Client: Which surface does this minibinder cover on Invasion protein B homolog BruAb1_0366, from Brucella abortus biovar 1?

Target: ASLPGGASTLQETYQDWTVSCQSQKDTTACVMRQEQSSAQTGQRVLTAELRNVAGGKVDGVLLMPFGLDLAKGASLKIDDTAGPNLTFSTCLPQGCLAPVSFDAKQVAALKSGTNINVTTTALSPSQPVAFKISLKGFGAALDRIQALTK

Starting binder, 86 residues: SNGYIKYFSSFDAYKEWVKELIREGEYELLLPIHRDLLIVKDEIETGKIYPFLRVAGFNLAEIEEFKRKHFKLLAEVEEFLRRASQ

Consultant: It covers several strands and their neighbouring loops, a largely hydrophobic surface with some polar and charged residues. All structures and outcomes here are computed, not measured.

Client: I'm tempted to drop the binder variant with Tyr4 to Glu, Ser10 to Thr and Phe58 to Ser. Would I miss a better binder?

Consultant: Yes, predicted binding is slightly better, making it the current lead. Phe58 rests against target Leu92 and Gln94, whereas Ser58 hydrogen-bonds to Gln94. Binder positions 4 and 10 only graze the target either way. The new bond may help, but no swap is isolated.

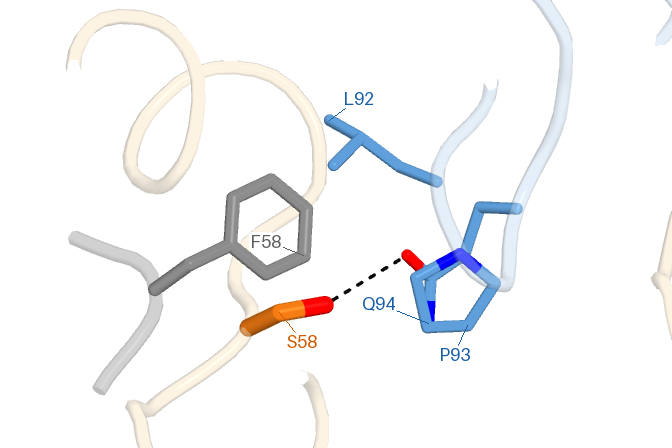
Phe58 to Ser near target Leu92, Pro93 and Gln94, with the old side chain gray, the new one orange and target residues blue. These views use one predicted model apiece and draw its polar contacts as dashes; the text follows the consensus of the predictions, so the two can differ.

Client: Predict the effect of Ile5 to Gly with Val55 to Asn on complex formation.

Consultant: It is predicted to be about unchanged, so the current lead stays. Glycine gives up Ile5's packing on target Pro125, Gln127 and Val129, and Asn55 keeps target Glu49 but loses Val61. New hydrogen bonds elsewhere may compensate.

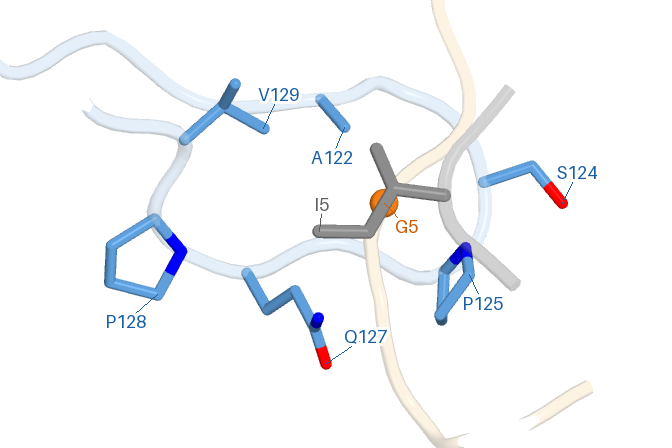
Ile5 to Gly near target Pro125, Gln127 and Val129.

Client: Would a variant with Ile5 to Ser, Glu43 to Thr and Ile44 to Asn bind less well than the current lead?

Consultant: Yes, far less well in the prediction. In the lead, Ile5 lies against the target's Val129 patch, Glu43 hydrogen-bonds to target Ser89, and Ile44 skims target Thr90. The variant cannot be placed reliably, so contacts cannot explain the fall.

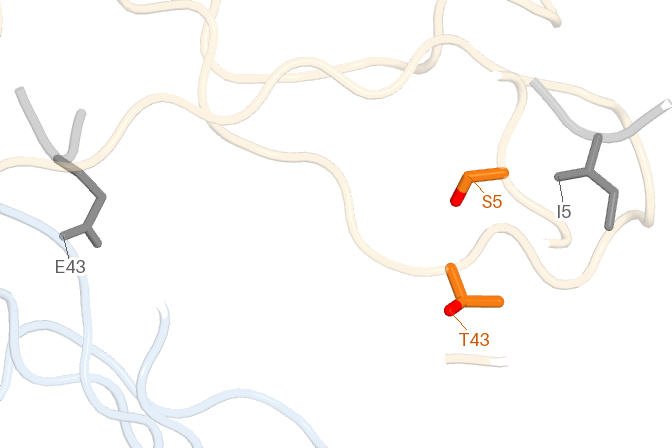
Ile5 to Ser and Glu43 to Thr, with the old binder laid onto the new pose.

Client: I'm thinking about Ser1 to Tyr with Phe52 to Asp. Worth it?

Consultant: Not for binding; little change is expected. Binder position 1 has no lasting contact either way. Asp52 abandons Phe52's hydrophobic contacts with target Val61 and Leu97, perhaps offset by binder Ile39 settling against target Leu70 and Ala71.

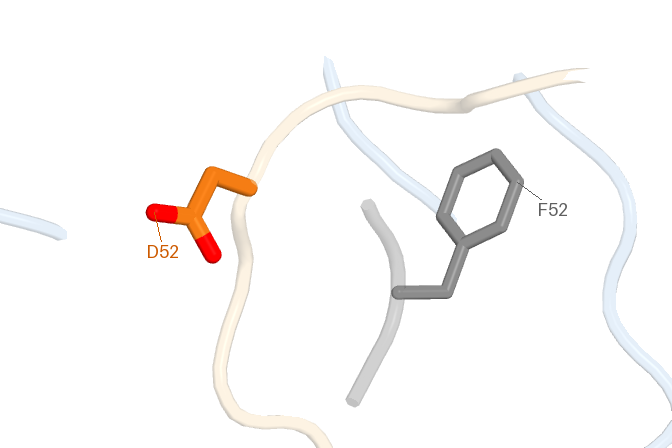
Phe52 to Asp, with the old binder superimposed on the new pose.

Client: Is Tyr7 to Phe with Phe8 to Arg predicted to improve on the current lead?

Consultant: No, it is a predicted step backward. Phe7 trades target Val45 for Phe131. Arg8 keeps the backbone hydrogen bond to target Phe66 but loses the ring's packing there, and binder Lys6 loses its backbone bond to target Ser124. The lost aromatic contact is a plausible cause, though the swaps come together.

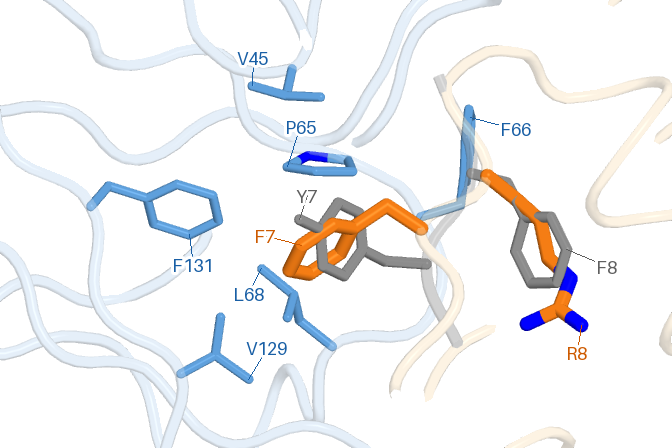
Tyr7 to Phe and Phe8 to Arg near target Val45, Pro65, Phe66 and Phe131.

Client: With Tyr7 to Ala and Val55 to Ala, would binding suffer?

Consultant: Yes, predicted binding suffers. Ala7 keeps target Pro65 and meets Arg44 but loses Val45 and Val129. Ala55 gains a backbone hydrogen bond to target Arg33 while leaving Glu49 and Val61. Two methyl groups probably cover too little surface.

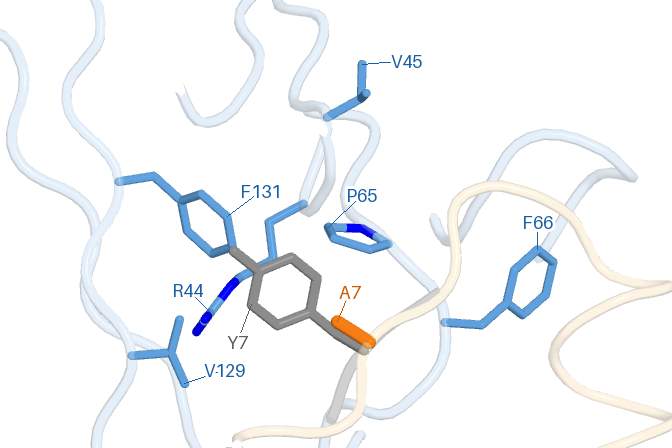
Tyr7 to Ala near target Arg44, Val45, Pro65 and Val129.

Client: Would dropping Asp36 to Asn from the panel mean missing a better binder?

Consultant: Yes, keep it; modelled binding is slightly better, and it joins the current lead. Asp36 puts a negative charge near target Asp69. Neutral Asn36 keeps the hydrogen bond to target Leu70's backbone and adds one to Leu68's, while binder Ile39 gains target Leu70 and Ala71. Less repulsion and an amide that can donate hydrogen bonds likely explain the gain.

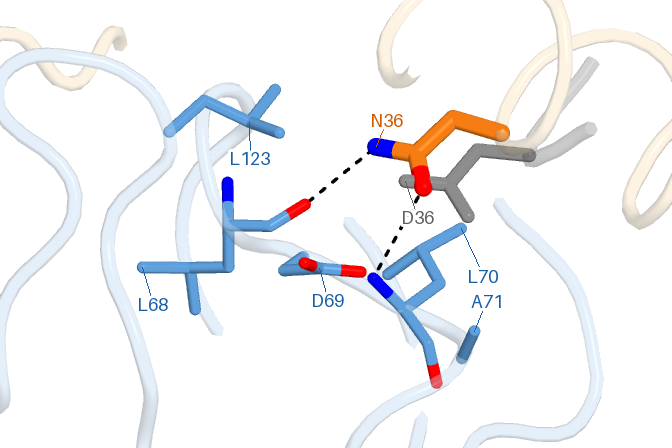
Asp36 to Asn near target Leu68, Asp69, Leu70 and Ala71.

Client: What do Glu43 to Tyr and Val55 to Asn together do to complex formation?

Consultant: They are predicted to leave it much the same. Tyr43 still lies on target Ser89 and Thr90 but lacks glutamate's hydrogen bond, and Asn55 leaves target Glu49 and Val61. New bonds from binder Tyr7 to target Ser38 and Gln40 may balance that.

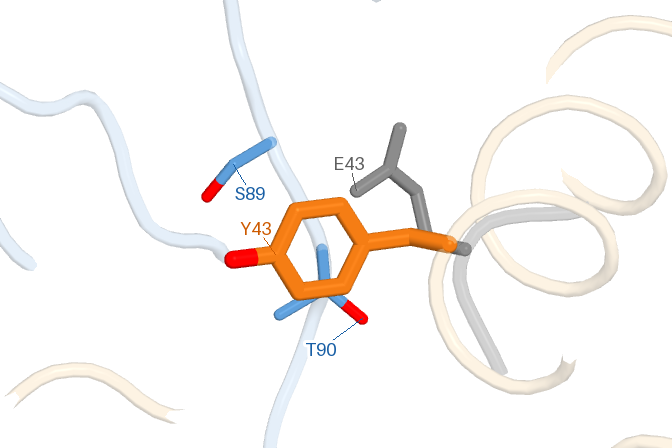
Glu43 to Tyr beside target Ser89 and Thr90.

Client: Would the variant with Glu43 to Ser and Ile63 to Val bind less well?

Consultant: No, it is predicted to bind better, and both swaps enter the current lead. Ser43 hydrogen-bonds to target Thr90, where Glu43 bonds to Ser89. Val63 loses Ile63's contact with target Pro93, and binder Leu53 gains target Leu92. Smaller side chains may let the helices sit closer, but neither swap can take sole credit.

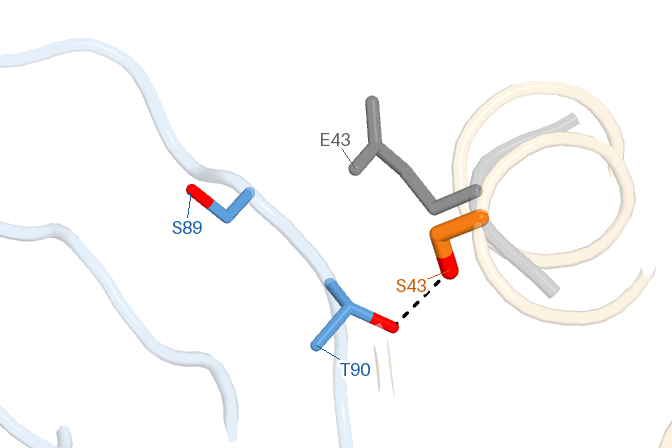
Glu43 to Ser beside target Ser89 and Thr90.

Client: How about Ile5 to Lys with Phe11 to Ile? Worth it?

Consultant: Not for binding, which is expected to stay level. Lys5 keeps target Val129 and trades Gln127 for Ala122. Ile11 preserves Phe11's packing on target Phe66 and Pro93 and its backbone bond to Pro93, suggesting that a ring is optional here.

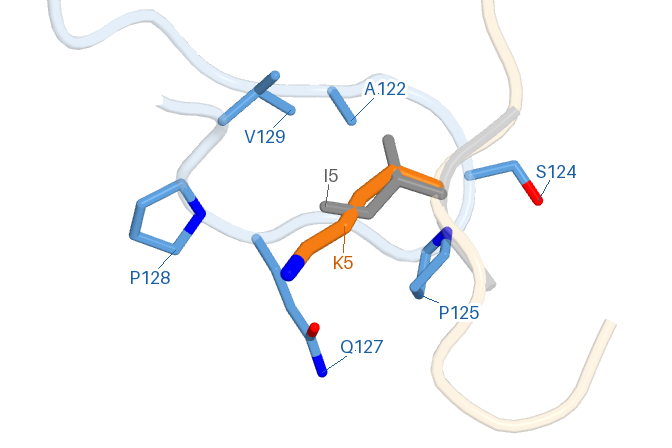
Ile5 to Lys near target Ala122, Gln127 and Val129.

Client: Is Lys6 to Leu with Ser43 to Asn a predicted improvement?

Consultant: No, a slight step backward is predicted. Leu6 retains the backbone bond to target Ser124. Asn43 bonds to target Ser89's backbone instead of Thr90, and binder Ile49 loses target Leu92, so the fit along that strand may be poorer.

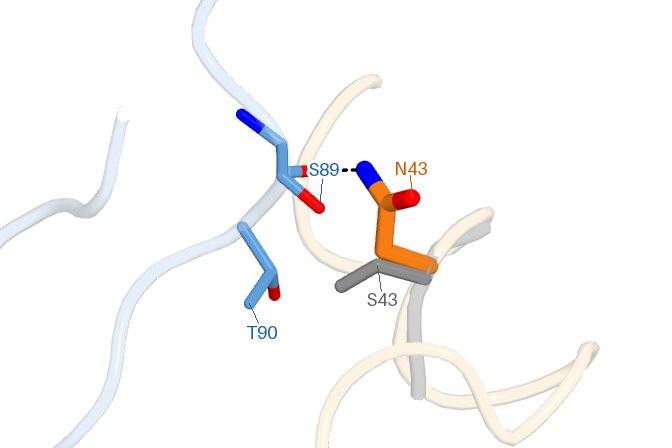
Ser43 to Asn beside target Ser89 and Thr90.

Client: If Trp17 to Leu and Pro32 to Trp are made, does binding suffer?

Consultant: Yes, computed binding suffers. Leu17 loses Trp17's contact with target Ser124, and Trp32 only brushes target Leu123, where proline sits snugly. Binder Leu29 also leaves that leucine, and binder Arg35 loses its salt bridge to target Asp69. Together the swaps seem to spoil the shape match.

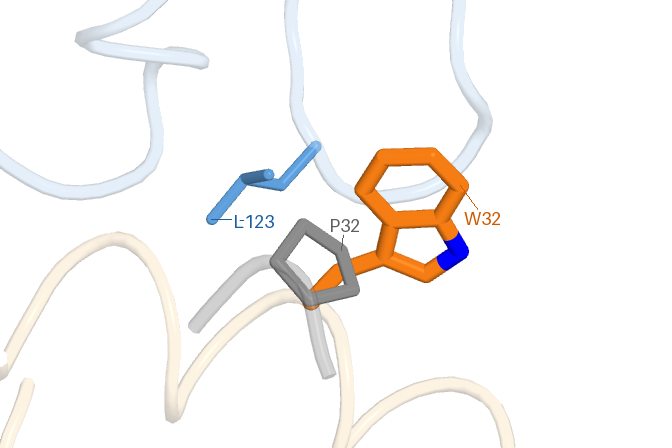
Pro32 to Trp beside target Leu123.

Client: I'm tempted to drop Tyr7 to Leu with Ser58 to Ala. Would I miss a better binder?

Consultant: No, predicted binding is about the same. Leu7 keeps target Pro65 and exchanges Val45 for Gly67 and Leu68. Ala58 loses serine's hydrogen bond to target Gln94, which suggests that bond is dispensable.

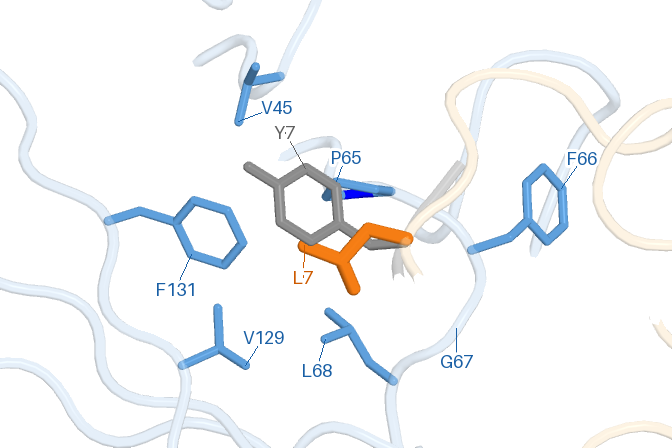
Tyr7 to Leu near target Val45, Pro65, Gly67 and Leu68.

Client: Predict how Asn36 to Trp, Ile39 to Ser and Ser43 to Leu affect complex formation.

Consultant: It is predicted to be essentially unaffected. Binder positions 36 and 43 lose their hydrogen bonds, and Ser39 lets go of target Leu70 and Ala71. Leu43 stays on target Thr90, while Trp36 spreads across target Leu70, Phe88, Ser89 and Thr90, perhaps making up the difference.

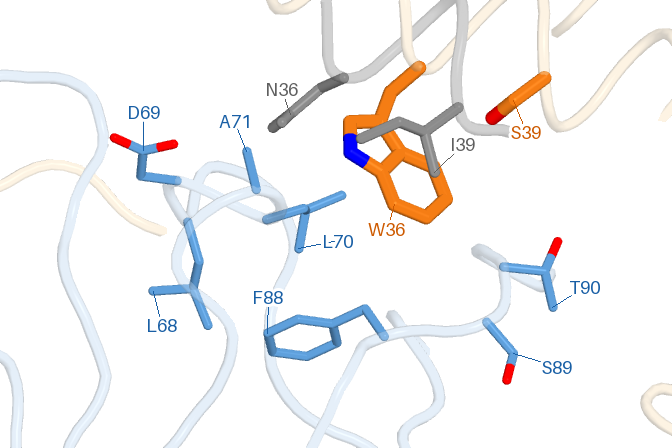
Asn36 to Trp and Ile39 to Ser near target Leu70, Ala71, Phe88, Ser89 and Thr90.

Client: Which design ranks best overall?

Consultant: The one carrying Tyr4 to Glu, Ser10 to Thr, Asp36 to Asn, Glu43 to Ser, Phe58 to Ser and Ile63 to Val. It is predicted to bind far better than the start, with a confidently modelled interface.

Its sequence: SNGEIKYFSTFDAYKEWVKELIREGEYELLLPIHRNLLIVKDSIETGKIYPFLRVAGSNLAEVEEFKRKHFKLLAEVEEFLRRASQ

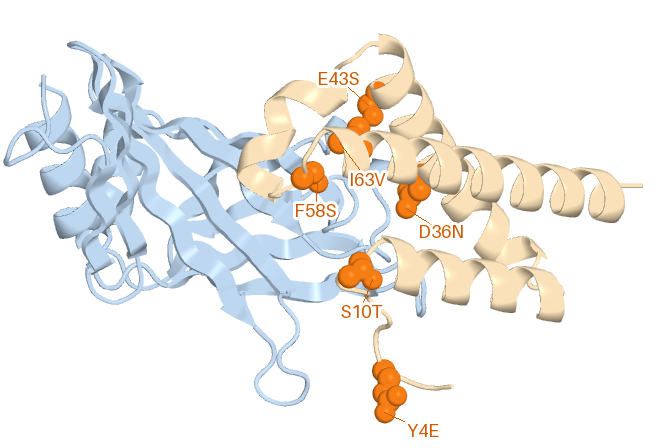
The whole final complex, target pale blue and binder pale orange, with side chains that differ from the start as orange spheres.

Client: So what does this target want from a binder?

Consultant: The predictions favor hydrophobic cover around target Pro65, Phe66 and Pro93: tyrosine or leucine at binder position 7, probably an aromatic at 8, and phenylalanine or isoleucine at 11, with backbone bonds from 6, 8 and 11. They also favor keeping binder Trp17, Leu29 and Pro32 against target Leu123 and Ser124.

Near target Asp69, they favor a neutral residue such as asparagine at binder position 36. Beside target Thr90, serine at binder position 43 features in the best design, though larger residues are tolerated in some combinations. Binder positions 5, 52 and 58 appear more flexible.

They disfavor a negative charge at binder position 36, and the pairings Phe7 with Arg8, Ala7 with Ala55, Leu17 with Trp32 and, slightly, Leu6 with Asn43. Most strongly, they disfavor combining Ser5, Thr43 and Asn44.